The target is the immunity repressor.

Target sequence: MTAQGMTIYEPFTLGRLIKNLRDLPPDTKVRGLDGIVHSYRGWYERNATTPTGLVNTAGDLADFYQSDIGETMGGWKGGDYIISADELIYYADYGDSGPLIIGLEPTEDDGTYTPVLLADRHYLL

Starting minibinder sequence: NRDIEEGQRKLALLRRLLEGKRAGVPAEEIAEEMERRGFDYPETLSLYSPSEAQLERAFERFDVVLRRNEEEEERRERERRQ

The predicted pose of the binder on its target:
């Protein structure tokens, strides 16, 4: 098997996002996440979080997202769903399409962390 | 600051939903009310579906986040005036 020098991004589950937030010092500034999970495009089995310009701390965000795991939320077309740490998390307004979150990295401007989105890391294979 | 204005609108939405949940307002009625105020109908339904306790937690958490951002913006505004 050949190990080649391609960067492979593994999309984040909600659980992986929480772990990455927990790995940071709790007062680390994070822009772009509000700690609220909703269904991606109103579907029962997919997580999304709404884009925002607000700044929060890594510790609070991890707590916010963690507290929603296992909770029941209503879907738009009826029926409830259970928020799962094992499902991928999209960066999208409710009802809209949006990219997967694939990372959490500091910006060059001020070191504030932001989600890394699949659309921002394109590859030719 | 557009981010703060958007956050203030979301906090106002969460506050009204918490009040409505406590008063037993049907989901369709509050979603229609909020749509007339410029809020997204499907988002309102989604945010209103959880229990009162879940909605209260969402409001309190967002209030903390928004207040921190407002205080930072006020500090930056004062610096620009000097």

All structures and binding outcomes described here are computed predictions, not measurements.

The first mutant is P50L+N69M. In the starting binder, loop residue P50 rests on target M73, while N69 in helix 4 lies against target L54 and hydrogen-bonds to the backbone of target V55. Predicted affinity decreases sharply, and the starting design remains the incumbent. No reliable binding mode emerges. Losing either the rigid proline or the hydrogen-bonding amide could be responsible.

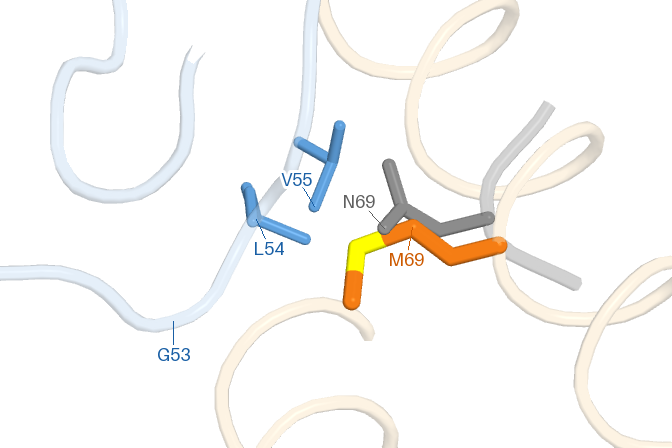
Binder edit N69M near target G53, L54 and V55, with the old side chain in gray, the new one in orange and target residues in blue. Only one of the repeated predictions is pictured each time, with dashes for its possible hydrogen bonds; the description keeps to bonds found in a majority of the models.

R36E+V65I changes R36 in helix 2, which has no lasting contact with the target, and V65 in helix 4, which touches target L54 and N56. The mutant scores level with the incumbent in silico and is not kept. E36 stays out of the interface, while I65 additionally reaches target D34 and F64. The site appears to accept a slightly larger branched side chain without rewarding it.

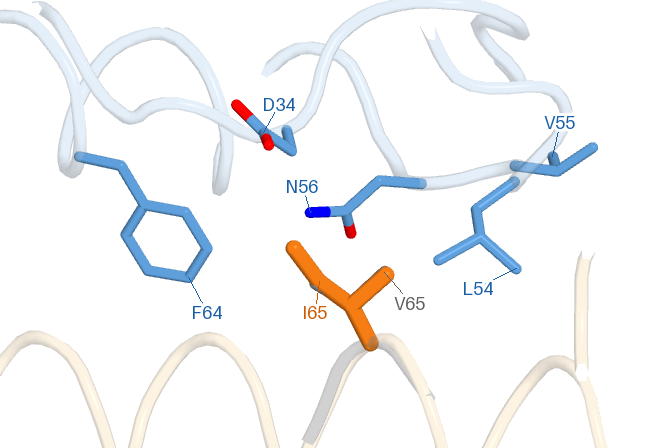
Binder edit V65I with target D34, L54, V55, N56 and F64.

S46I replaces a helix 3 serine that sits against target Y94. Predicted affinity is essentially unchanged, and the serine stays. I46 touches the same tyrosine, so extra hydrophobic bulk seems to add little here. Binder E43 also comes close to the like-charged target D93, which may offset any gain.

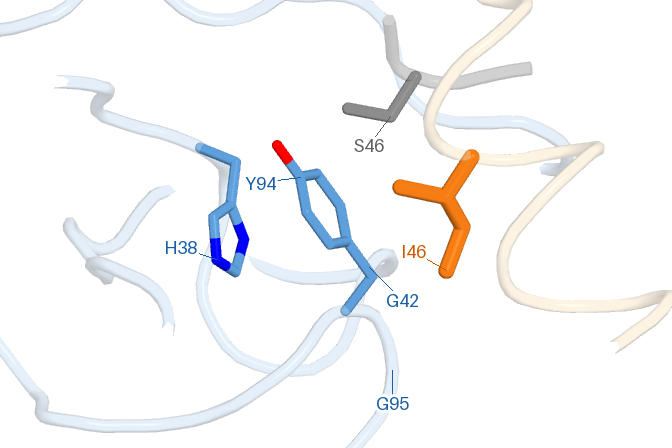
Binder edit S46I with target H38, G42, Y94 and G95.

D40Q+N69G alters a loop aspartate that only grazes target Y94, along with the asparagine beside target L54 and V55. This mutant is predicted to bind far worse. Q40 hydrogen-bonds to the backbone of target Y94, and G69 bonds to target V55 through its own main chain. However, position 69 no longer touches target L54, and binder P50 leaves target M73. Glycine removes the side chain and tends to weaken helices, which may outweigh the new bond.

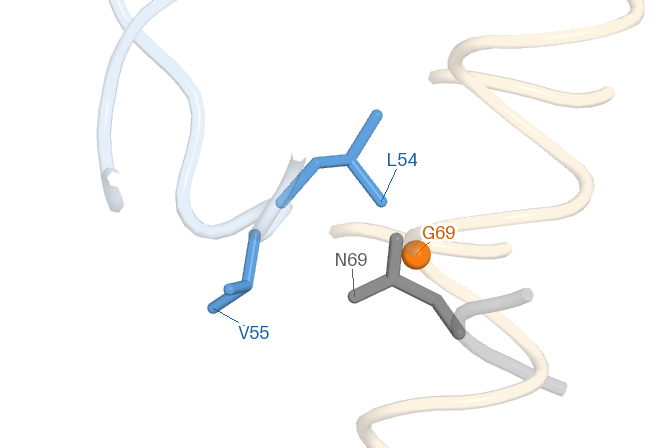
Binder edit N69G with target L54 and V55.

In E43P+R61D+N69K, the asparagine changes together with E43, which brushes target Y94, and R61, which lies on target F64, hydrogen-bonds to target S67 and forms a salt bridge with target D68. The mutant underperforms the incumbent by a wide margin in silico, and its placement on the target is uncertain. Each edit is a plausible cause: proline can disrupt helix 3, aspartate would repel target D68, and lysine is a poor mimic of the short, neutral asparagine.

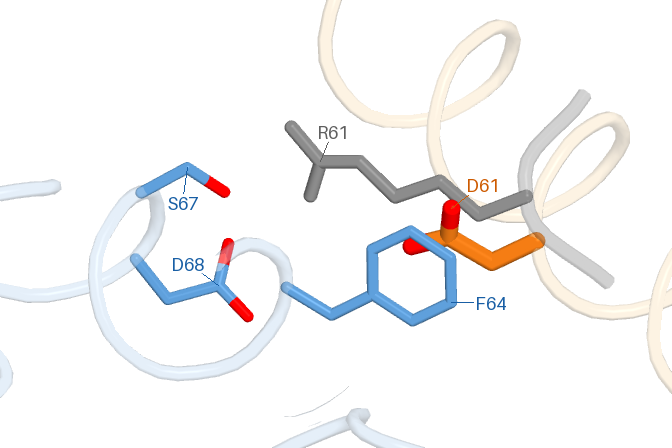
Binder edit R61D, laid onto the earlier design's pose, with target F64, S67 and D68.

A31V+P42D pairs an edit in helix 2, where A31 does not engage the target, with one in helix 3, where P42 skims target W76 and Y94. Predicted affinity increases, and both edits pass into the new incumbent. V31 remains outside the interface, but D42 settles against target Y94 and G95, and binder K10 gains a hydrogen bond to that tyrosine. A closer fit at the start of helix 3, where aspartate is generally well suited, is the likelier explanation, although V31 could contribute indirectly.

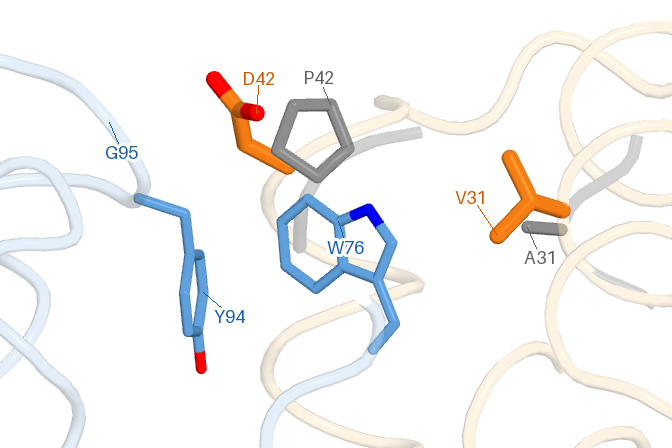
Binder edits P42D and A31V, with target W76, Y94 and G95.

S46R+S49V+N69E replaces the helix 3 serines that touch target Y94 and G74, respectively, and the asparagine bonded to target V55. Predicted affinity is much lower, and the model finds no dependable arrangement of the complex. The larger side chains may crowd helix 3 against the target, or glutamate may be unsuitable at position 69. The effects cannot be separated.

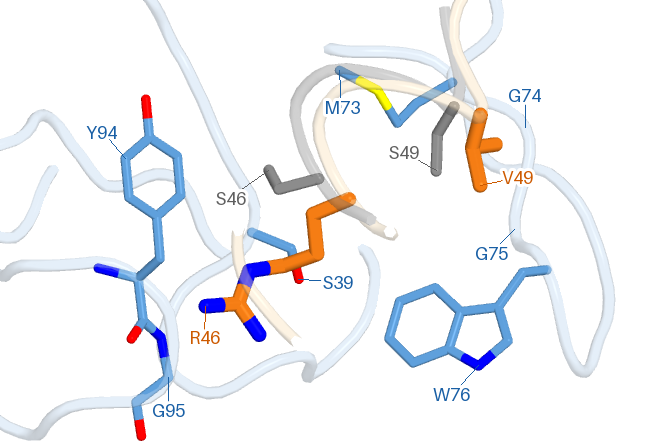
Binder edits S46R and S49V, laid onto the earlier design's pose, with target S39, M73, G74, G75, W76, Y94 and G95.

S49N+N69D again edits the serine on target G74 and the asparagine on target L54 and V55. It scores far below the incumbent in silico. D69 preserves the asparagine's contacts, whereas N49 only brushes target G74 and G75. Binder K10 loses its bond to target Y94, and binder D42 leaves target G95. These modest changes do not readily explain so large a drop, though negative charge at position 69 or a displaced helix 3 might contribute.

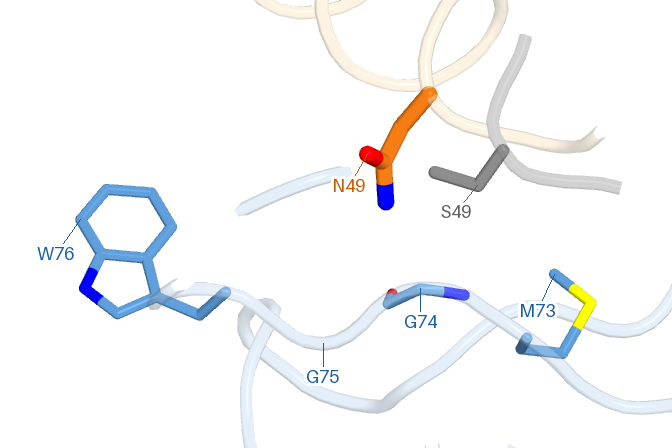
Binder edit S49N with target M73, G74, G75 and W76.

S49A changes only the serine next to target G74. The mutant is predicted to bind about as well as the incumbent and is not adopted. A49 keeps the glycine contact, suggesting that a small side chain suffices and the hydroxyl is dispensable.

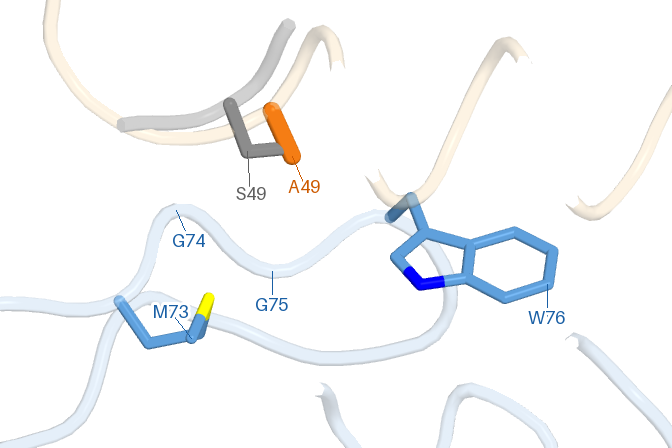
Binder edit S49A with target M73, G74, G75 and W76.

D3N+E43Y+V65F spans three helices: D3 touches target G53, E43 now rests on target Y94, and V65 meets target N56 and F64. Predicted affinity decreases steeply. N3 retains its contact, but Y43 disengages, and F65 lies across target D34, L54, V55 and N56 instead of reaching F64. Binder K10, D42 and S49 also lose interactions with target Y94, G95 and G74, respectively. The ring at position 65 may be too large for the interface to close properly, although Y43 could also be at fault.

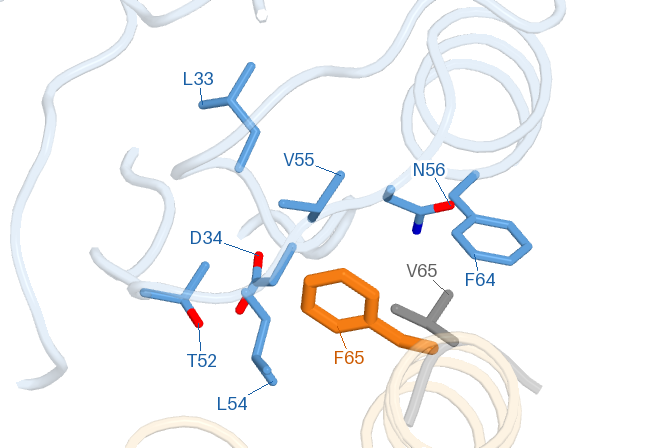
Binder edit V65F with target L33, D34, T52, L54, V55, N56 and F64.

L45M+N69M places methionine at the helix 3 leucine touching target W76 and at the asparagine beside target L54 and V55. The mutant heavily underperforms in silico. M45 still meets the tryptophan and M69 still meets the leucine, but the hydrogen bond to the target V55 backbone disappears. This points to position 69, where a nonpolar side chain cannot replace the amide. That bond is unlikely to be the whole explanation, since the N69D mutant retains it and also fares poorly.

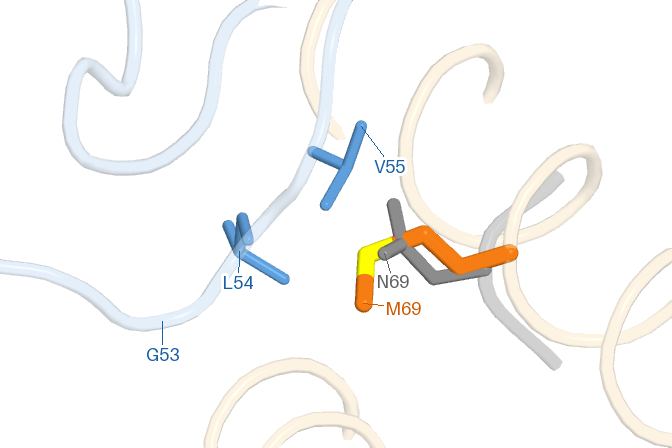
Binder edit N69M with target G53, L54 and V55.

E43Y+R61Y+N69D removes the glutamate on target Y94, the arginine engaging target F64 and S67, and the asparagine bonded to target V55. Predicted affinity falls far below the incumbent's, with no trustworthy docked structure. E43Y and N69D have each appeared in another poor mutant, so the effect of tyrosine at position 61 remains unresolved.

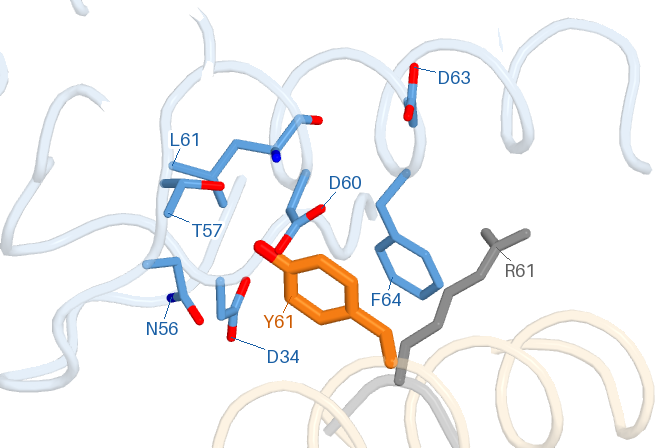
Binder edit R61Y with target D34, N56, T57, D60, L61, D63 and F64.

K10S shortens a helix 1 lysine that forms a salt bridge with target D34 and a hydrogen bond with target Y94. The mutant is predicted to bind worse. S10 makes no persistent contact with the target. Because this edit stands alone, the loss can be assigned to position 10, which probably needs the lysine's reach and positive charge to pair with the aspartate.

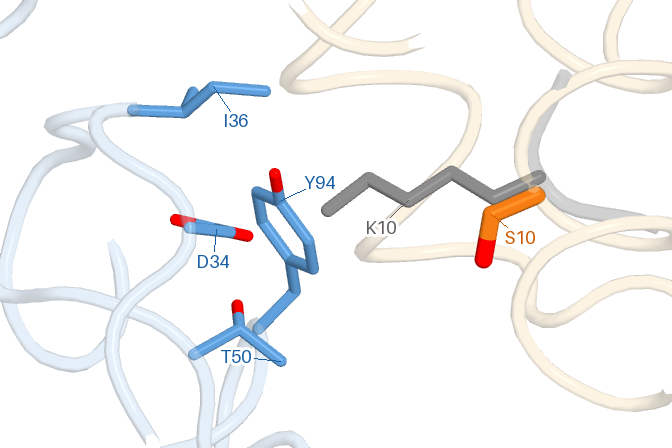
Binder edit K10S with target D34, I36, T50 and Y94.

Q54F replaces a helix 4 glutamine that lies against target E71. It outperforms the incumbent in silico and takes its place. F54 contacts target D68 as well as E71, while binder S51 hydrogen-bonds to target E71 and binder R57 to the backbone of target S67. Binder K10 gives up its bond to target Y94, and binder D42 and S49 leave target G95 and G74. The larger side chain seems to seat this end of helix 4 well enough to outweigh those losses.

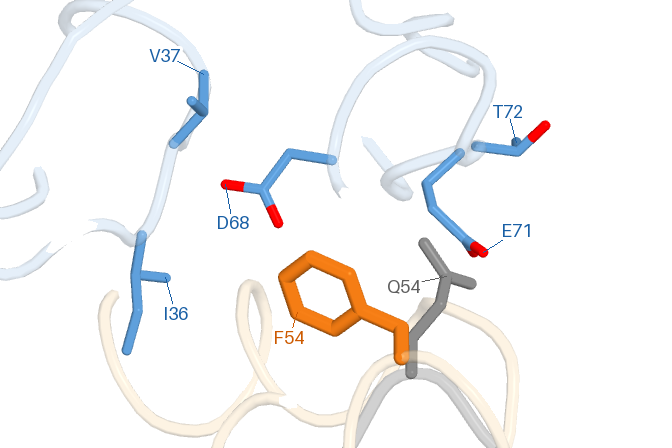
Binder edit Q54F with target I36, V37, D68, E71 and T72.

F54Q+R61I reverts the phenylalanine on target D68 and E71 and replaces the arginine resting on target F64. Predicted affinity is lower, so the incumbent keeps F54 and R61. Q54 hydrogen-bonds to target D68 and touches E71, and I61 maintains the contact with target F64, but binder R57 loses its bond to target S67. Undoing the previous gain could account for the decline, leaving the effect of isoleucine unclear.

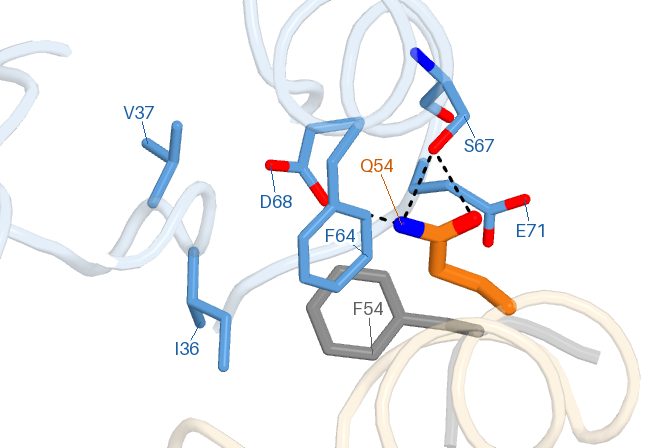
Binder edit F54Q with target I36, V37, F64, S67, D68 and E71.

F54R+E60R+V64M lies entirely in helix 4, where F54 covers target D68 and E71, and neither E60 nor V64 regularly touches the target. The mutant scores above the incumbent in silico, and all three edits are carried forward. R54 forms a salt bridge with target D68, hydrogen-bonds to the backbone of target V37 and T72, and stays against E71. Binder M64 reaches target F64, while R60 makes no stable contact. Binder P50 leaves target M73, and the hydrogen bonds from binder S51 and R57 are lost.

Arginine plausibly suits position 54 because it retains bulk while offering charge and hydrogen-bond donors to an acidic site. The methionine contact and the more positive helix surface may also help, so no single edit can claim the gain.

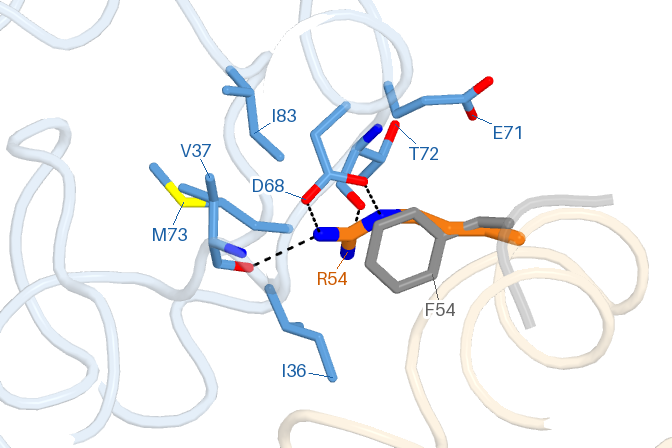
Binder edit F54R with target I36, V37, D68, E71, T72, M73 and I83.

K10Y+R57Q+V65F replaces the lysine paired with target D34, the arginine now paired with target E71, and the valine on target N56 and F64. The mutant is predicted to bind much worse. Y10 shifts to target I36 and Q57 merely grazes target S67, so both salt bridges vanish. F65 again trades target F64 for a position across D34, L54, V55 and N56, and binder R54 loses its bond to target V37. Lost charge pairing and excess bulk probably both contribute.

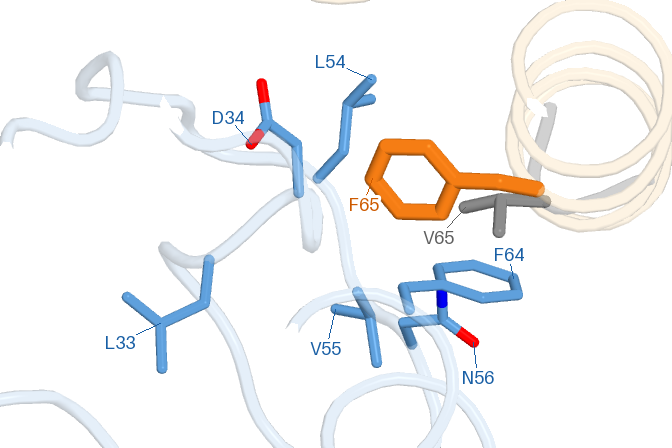
Binder edit V65F with target L33, D34, L54, V55, N56 and F64.

L47Y+S49Q+N69R changes a helix 3 leucine on target Y94, the serine that now only skims target G74, and the asparagine against target L54 and V55. Predicted affinity drops substantially, and the binder moves on the target. Y47 contacts target I36 and hydrogen-bonds to D34, Q49 brushes target I36, and R69 detaches. Binder E6 gains hydrogen bonds to target T52 and G53, but binder K10 loses its salt bridge and binder D42 leaves target Y94. The larger residues appear to favor a different, poorer placement.

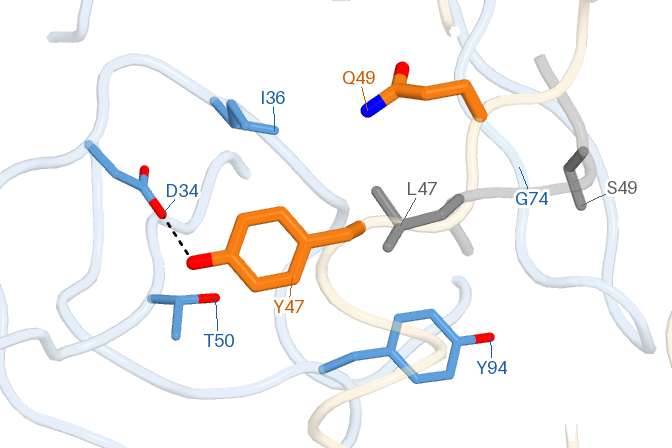
Binder edits L47Y and S49Q, with target D34, I36, T50, G74 and Y94.

The best design is the F54R+E60R+V64M mutant, which differs from the start by A31V+P42D+Q54R+E60R+V64M. Its predicted affinity is far higher than the starting binder's, and its interface is modelled with confidence.

Final sequence: NRDIEEGQRKLALLRRLLEGKRAGVPAEEIVEEMERRGFDYDETLSLYSPSEARLERAFRRFDMVLRRNEEEEERRERERRQ

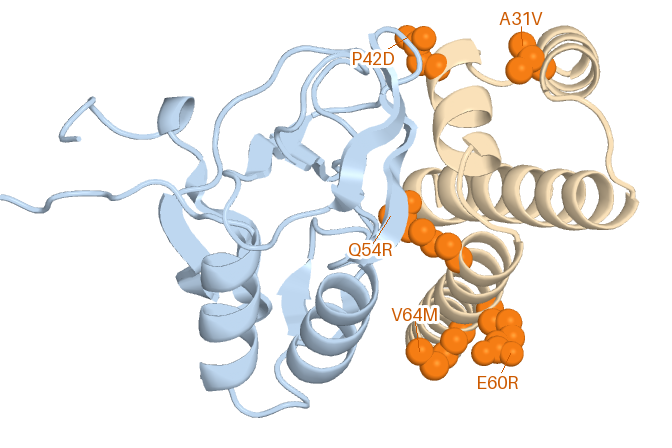
The final complex, with the target in pale blue, the binder in pale orange and side chains that differ from the start as orange spheres.

Against this target, the predictions favor long, positively charged side chains facing its acidic residues. Binder K10, R54, R57 and R68 pair with target D34, D68, E71 and D60, respectively. The clearest evidence concerns position 10, where serine lowers predicted affinity, and position 54, where phenylalanine improves on glutamine and arginine features in the best design. Target F64 is covered by binder R61, M64 and V65, with R61 also bonding to target S67. Position 65 accepts valine or isoleucine, whereas both mutants carrying phenylalanine there fare badly.

On helix 3, the predictions favor D42, E43, L45, S46 and L47 around target W76 and Y94, with D42 hydrogen-bonding to the tryptophan. Position 46 tolerates isoleucine, and position 49 is safest as serine or alanine. Binder N69 is best retained against target L54 and V55: every mutant replacing it is predicted to bind far worse, although none changes it alone. The changes to avoid are those that disturb this asparagine, remove salt bridges, or add bulk at positions 49 and 65 beyond these tolerated residues.